Side-chain edits in a minibinder against a putative restriction endonuclease domain

The site on this target, a putative restriction endonuclease domain-containing protein from Micromonosporaceae, posed a problem of mixed chemistry. Hydrophobic side chains lay among acidic and basic ones, so a binder had to cover nonpolar surface without burying unpaired charges.

Target sequence: MTAALCHLDVTDDVLPHRDIYREALFGKQDWTVDDLARLPEDLNYELIDGRLILPSPTGIHQDIGVRILLALEAGCPPAYLVFTDLSLEIDARNEPRPDVVVVNRSCANKTPVPVTGVLLAVEVISPSNRIGDLHAKAESYAAAGIEHYWLVDPLFPEGITLTQHLRRPDGRYKDVGSTRGVFETEVPFPVRIDLPALTARRRAMLEGAGEIG

Starting binder sequence: MDISKMSHEEILDFLDREFGFFSLLLSSKLEEMSDEQLRELAELMAENRDIFGNDMEEGDPDFLELYHEMREARSPGEVLRRVRRVRRRKRRRR

The predicted pose of the binder on its target:
Amino acid sequence: MTAALCHLDVTDDVLPHRDIYREALFGKQDWTVDDLARLPEDLNYELIDGRLILPSPTGIHQDIGVRILLALEAGCPPAYLVFTDLSLEIDARNEPRPDVVVVNRSCANKTPVPVTGVLLAVEVISPSNRIGDLHAKAESYAAAGIEHYWLVDPLFPEGITLTQHLRRPDGRYKDVGSTRGVFETEVPFPVRIDLPALTARRRAMLEGAGEIG
Amino acid sequence: MDISKMSHEEILDFLDREFGFFSLLLSSKLEEMSDEQLRELAELMAENRDIFGNDMEEGDPDFLELYHEMREARSPGEVLRRVRRVRRRKRRRR
Repeated sequence: MTAALCHLDVTDDVLPHRDIYREALFGKQDWTVDDLARLPEDLNYELIDGRLILPSPTGIHQDIGVRILLALEAGCPPAYLVFTDLSLEIDARNEPRPDVVVVNRSCANKTPVPVTGVLLAVEVISPSNRIGDLHAKAESYAAAGIEHYWLVDPLFPEGITLTQHLRRPDGRYKDVGSTRGVFETEVPFPVRIDLPALTARRRAMLEGAGEIG
Repeated sequence: MDISKMSHEEILDFLDREFGFFSLLLSSKLEEMSDEQLRELAELMAENRDIFGNDMEEGDPDFLELYHEMREARSPGEVLRRVRRVRRRKRRRR
């Protein structure tokens, strides 16, 4: 722990985000939802198993989520809505922000969204993810009763891979299928995602950004 | 805790607790494993926590390599073969 960050807690500066980044990186190690009241409302933080996470996703990563949202909306029943980046109210130590979420329409104007209103959570894997955080998210979603969990991996050289998980009675997820091709499912409702097209789209964006080596 | 004395369910709980992300990736294959296969997997992973543990840092190039290797496994036997392959590859680099 660096003591240098503690002296900034007493200053009346105009950069509250700076103090929070320092606290998250170097200070408090066991956060609860009550501690979140100290944070600016415009920060997109996650609370995962007591750890405060300040994600900084790239536009290309966020684009994958948007394309998945559009595909979900095409088949989504009227009772549900599809969003990106909503905080979920799970418990005192867990308030995650799945990349895409399908929620009951009654939750449209709530933040955080009550977990009982969540039908599907979708996570898009990033190279900056910690294995422990990915596991803790999945564990908390399953324990909270979220029936459908999709893990989307854009990092394979062969293309974007989607894995469906279904919640088991024992409170853990079981994978029920994986594909890099056109993904089609009837659960939780009819969905079609053209993963090859999304792979090509992502590659084109990376080429335009000069990321091709 | 001695894996040789754990029940099948205790080993599944151990893997979920200690190697949780990989347990999530392999969940359907773990269900298909015999007691012998599951015990072998748990012992291999426990002996190599520095390679397979939940504590891998973000941005670690080994995370992506391990994730890719394990993700391609299609059967319980293939899971074991890939775990052994990853272990051999990492020990040669060290």

All structures and binding effects described here were computed, and none was measured. Each round edited the parent sequence, meaning the best design up to that point. The binder had 94 residues, and every residue cited with a higher number belongs to the target.

In round 1, E72N in helix 4 made predicted binding no different. Binder E72 had formed a salt bridge with target R180 while lying near the like charge of E158. Asparagine kept a hydrogen bond to R180, so relief of the repulsion may have offset the lost ion pair. The edit was not kept.

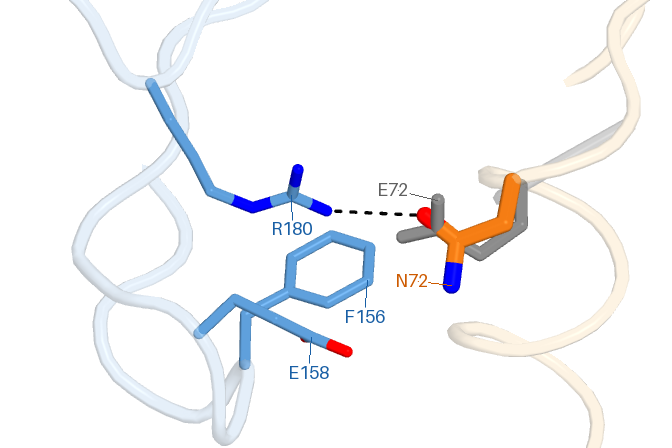
E72N beside target F156, E158 and R180, with the old side chain gray, the new one orange and target residues blue. The close-ups each come from a single predicted structure, whose polar contacts are dashed; only those that persist from model to model count as bonds in the text.

With Y67I in helix 4, modelled binding in round 2 was stronger than for the parent sequence. The tyrosine had contacted target I125, D153 and F156, hydrogen bonding to D153. Isoleucine touched only F156, while binder R71 gained a salt bridge to D153 and contact with T161. Removing the ring may have opened the aspartate to a charged partner. Y67I was carried forward.

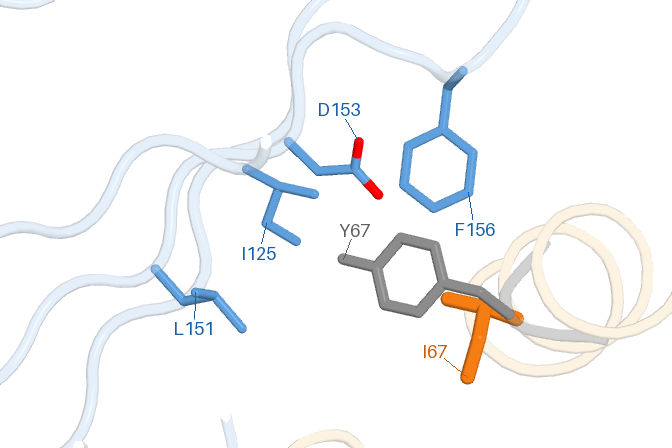
Y67I with target I125, L151, D153 and F156.

Per the model, S28K in round 3 probably impaired recognition of the target. This helix 2 serine had hydrogen bonded to target D175 through both backbone and side chain. Lysine merely rested against D175, and neighbouring binder S27 also lost its bonds to that residue. An opposite charge apparently could not replace these short polar links, and S28 stayed.

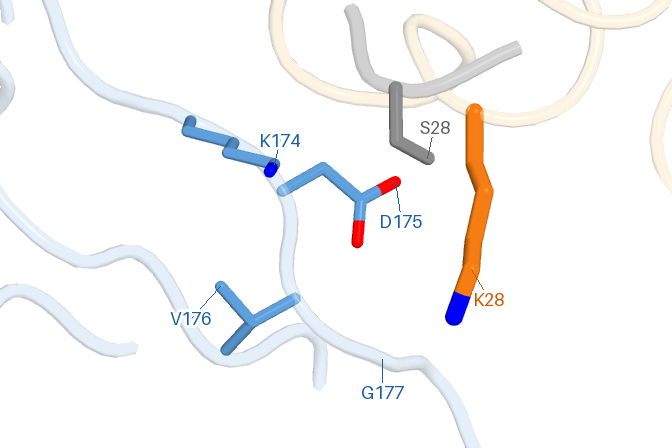
S28K with target K174, D175, V176 and G177.

The E72D variant of round 4 was predicted to bind about as well as the parent sequence. The shorter acid preserved the salt bridge to target R180, touched F156 and no longer lay near E158. Position 72 thus seemed tolerant of several polar side chains, and glutamate was retained.

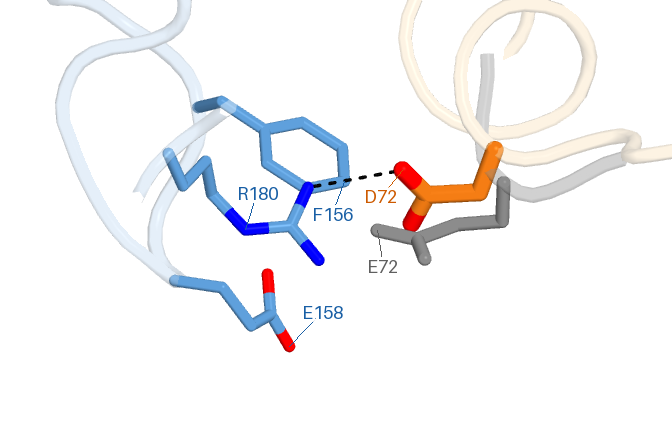
E72D with target F156, E158 and R180.

In round 5, L64R in helix 4 made computed binding stronger. Leucine had contacted only target L155, whereas arginine lay against L155 and F156 and took over the D153 salt bridge from binder R71. Its long aliphatic stem and charged tip plausibly suited an acid bordered by hydrophobic residues. In the binder loop, N54 also gained contact with target G132, and D55 paired with R130. L64R joined the parent sequence.

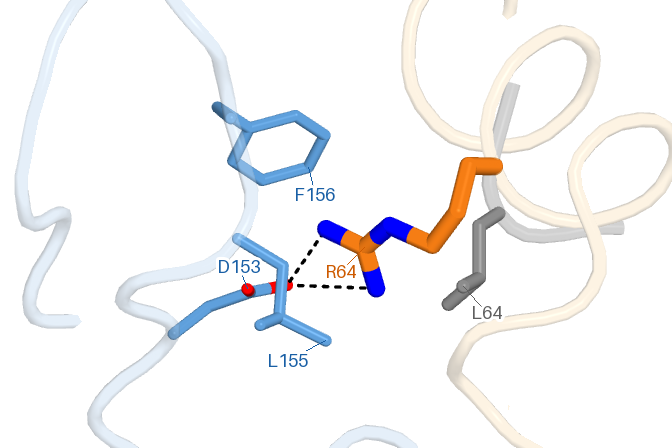
L64R with target D153, L155 and F156.

With R64I in place in round 6, predicted binding was weaker than for the parent sequence. Isoleucine only grazed target L155, giving up F156 and the D153 salt bridge, and several binder loop contacts disappeared. Binder R71 paired with D153 again, evidently without making up the loss. Arginine, now favored over both leucine and isoleucine, remained.

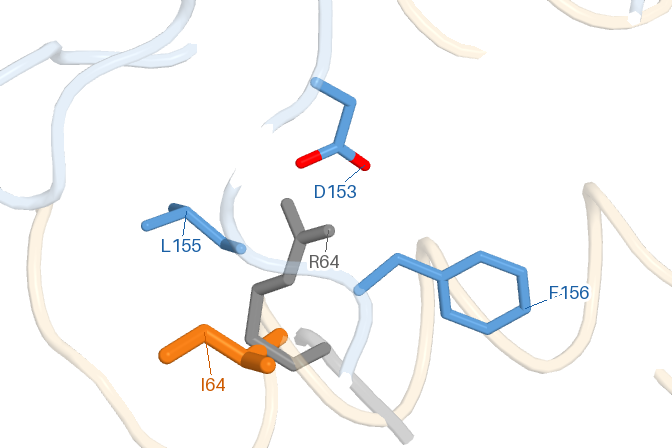
R64I with target D153, L155 and F156.

According to the model, F63K in helix 4 probably impaired recognition in round 7. Both side chains touched target I131, but a flexible, charged lysine was presumably a poorer partner for it than an aromatic ring. Binder F21 also lost its packing against target I125 and L134. The edit was discarded.

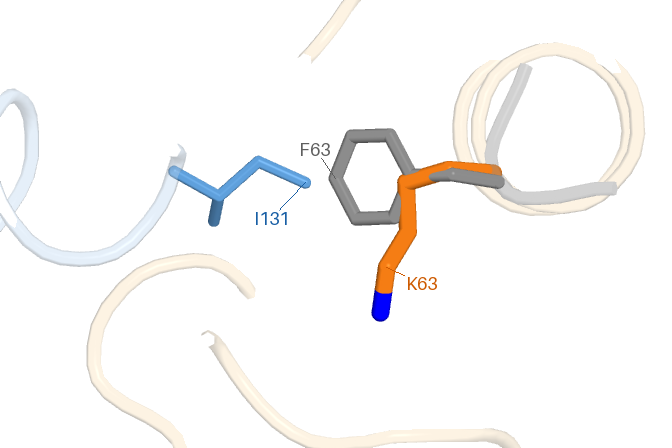
F63K with target I131.

The G20L variant of round 8 was expected to bind far worse. Glycine in helix 2 had scarcely reached target H135. Leucine packed against it, but binder F21 lost contact with I125 and L151, and S28 lost its backbone bond to D175. The added bulk may have displaced the helix from its seat, and G20 was retained.

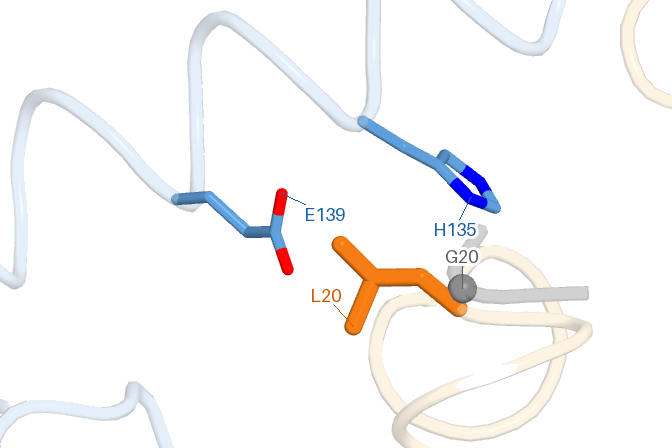
G20L with target H135 and E139.

In round 9, L12D+S27Y+G59M left predicted binding about the same. In helix 1, D12 formed salt bridges with target R168 and R172, where leucine had made no stable contact, but it also approached the like charge of D170. Y27 exchanged serine's side-chain bonds to D175 for a backbone bond and packing against R168 and K174. In the loop, M59 touched I131 but lost glycine's backbone bond to P127. Gains and losses may have cancelled, though the individual effects were unresolved. None of the edits was kept.

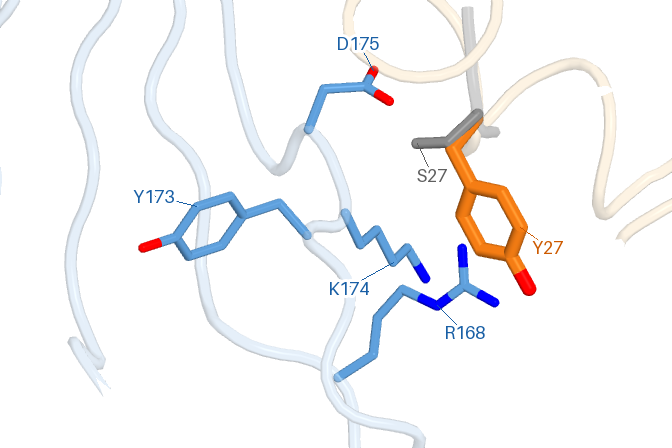
S27Y with target R168, Y173, K174 and D175.

With L15I in helix 1, computed binding in round 10 was stronger than for the parent sequence. Neither residue touched the target consistently, so direct contacts did not explain the result. Elsewhere, binder L24, E31 and M56 gained packing against target Y149, K174 and I131, respectively, while other contacts lapsed, possibly reflecting a shift within the binder. L15I was carried forward.

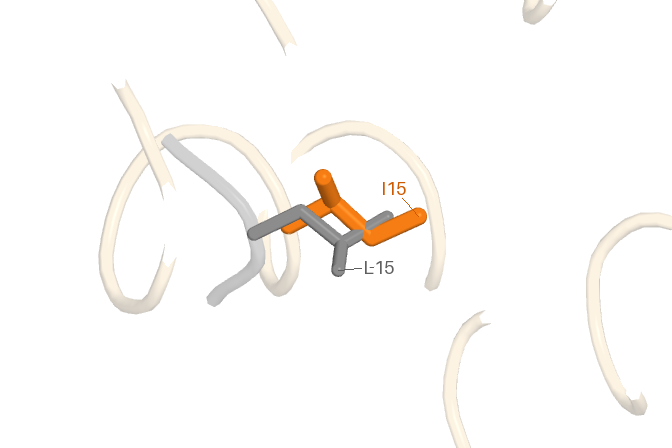
L15I, with no target residue close enough to be drawn.

Per the model, R71F in helix 4 probably left recognition intact in round 11. Arginine had lain against target F156 and hydrogen bonded to T163 and S178. Phenylalanine packed against F156, T161 and S178, apparently an even exchange of polar for nonpolar contact. The parent sequence was unchanged.

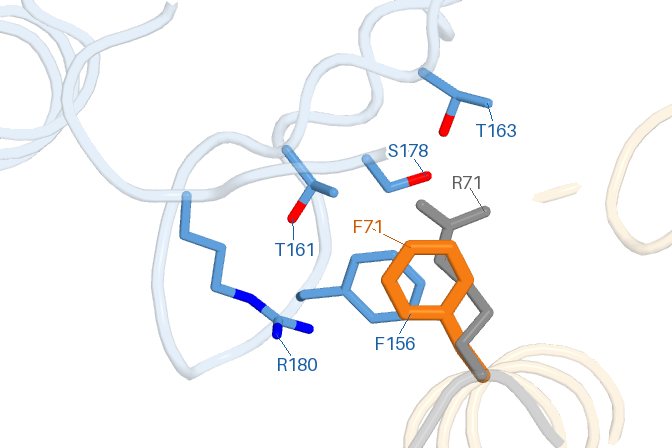
R71F with target F156, T161, T163, S178 and R180.

The L25V+E58R+R71F variant of round 12 was predicted to bind better. In the binder loop, E58 had sat near the like charge of target D153. R58 formed a salt bridge with it, kept the I125 contact and the backbone bond to N129, and traded other packing for L155. In helix 2, V25 was as marginal a contact as leucine had been, while F71 lay against F156, T161 and R180. The charge reversal was a plausible cause, since R71F alone had been neutral, but no variant isolated it. All three edits were kept.

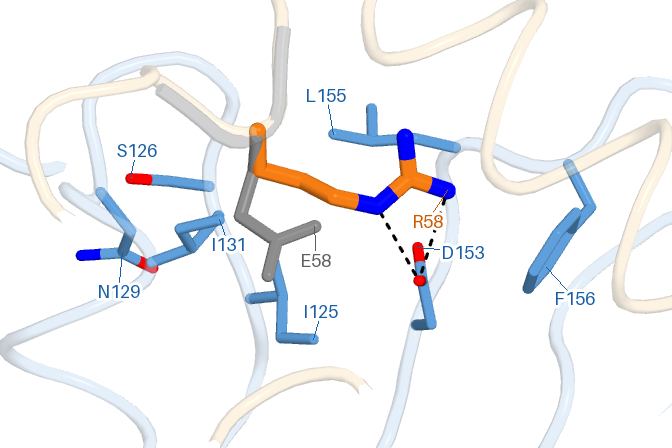
E58R with target I125, N129, D153, L155 and nearby residues.

In round 13, E31F in helix 2 made modelled binding no different. Glutamate had formed salt bridges with target R168 and K174, whereas phenylalanine only brushed K174. Those ion pairs may have contributed little, as is common for charges exposed to water. E31 stayed.

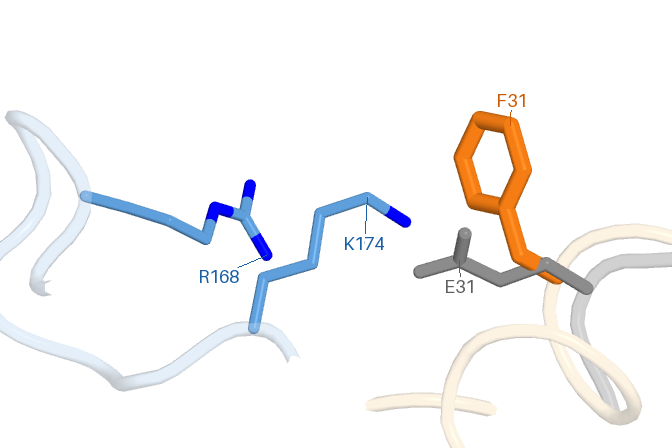
E31F with target R168 and K174.

With G53L in the binder loop, predicted binding in round 14 was far weaker than for the parent sequence. Glycine had lightly touched target I131. Leucine found no lasting partner, and adjacent binder N54 lost its backbone bond and packing with G132. The loop may have needed a conformation that glycine adopts more easily than other residues. The edit was discarded.

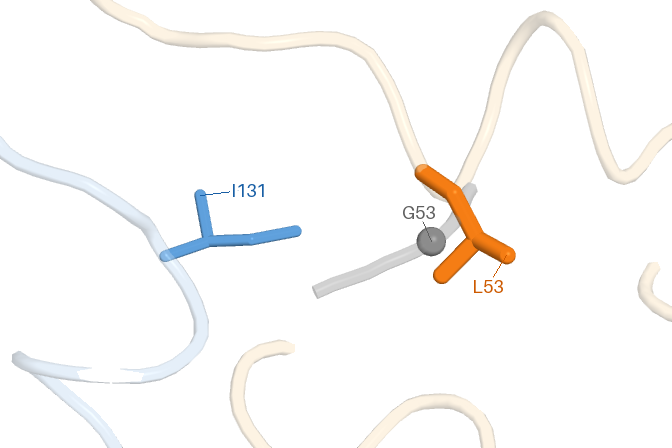
G53L with target I131.

The model indicated that E57L in round 15 probably left recognition intact. This loop position exchanged contact with target S128 for contact with R130, suggesting little preference between the two side chains. The edit was not kept.

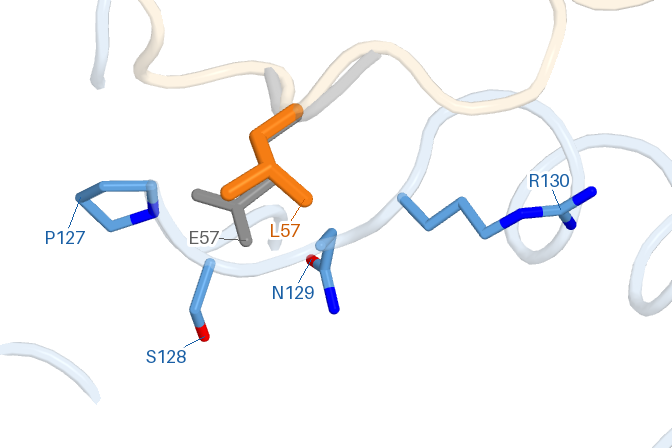
E57L with target P127, S128, N129 and R130.

The best design overall came from round 12 and carried L15I+L25V+E58R+L64R+Y67I+R71F. It was predicted to bind far better than the starting design, and its interface was modelled with confidence.

Final binder sequence: MDISKMSHEEILDFIDREFGFFSLVLSSKLEEMSDEQLRELAELMAENRDIFGNDMERGDPDFRELIHEMFEARSPGEVLRRVRRVRRRKRRRR

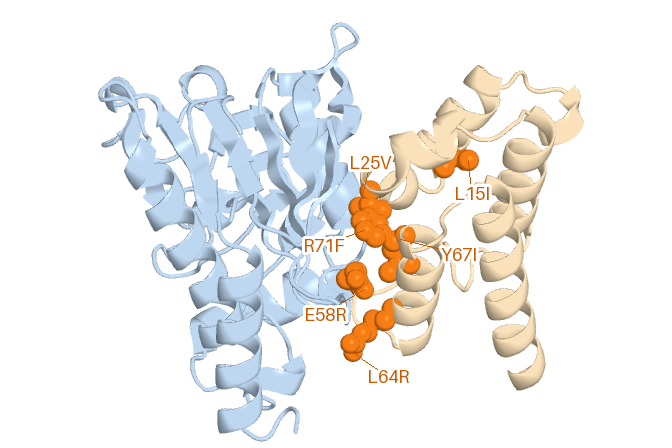
The final complex, with the target pale blue, the binder pale orange and side chains that differ from the start as orange spheres.

Taken together, the predictions favored hydrophobic packing with a positive charge near target D153. Binder F21 and F63 covered the patch around target I131, L24 met A138 and L151, and I67, H68 and F71 lay against F156. Arginine was preferred at position 64, although R58 held the D153 salt bridge in the final complex, and isoleucine was preferred at position 15, away from the interface. Binder S27 and S28 supplied hydrogen bonds to target D175, while the backbone of the loop from N54 to G59 bonded to the target between P127 and G132. Binder positions 31, 57, 71 and 72 tolerated the replacements tried. The predictions disfavored lysine at 28 or 63, isoleucine at 64 and, most strongly, the bulk of leucine in place of G20 or G53.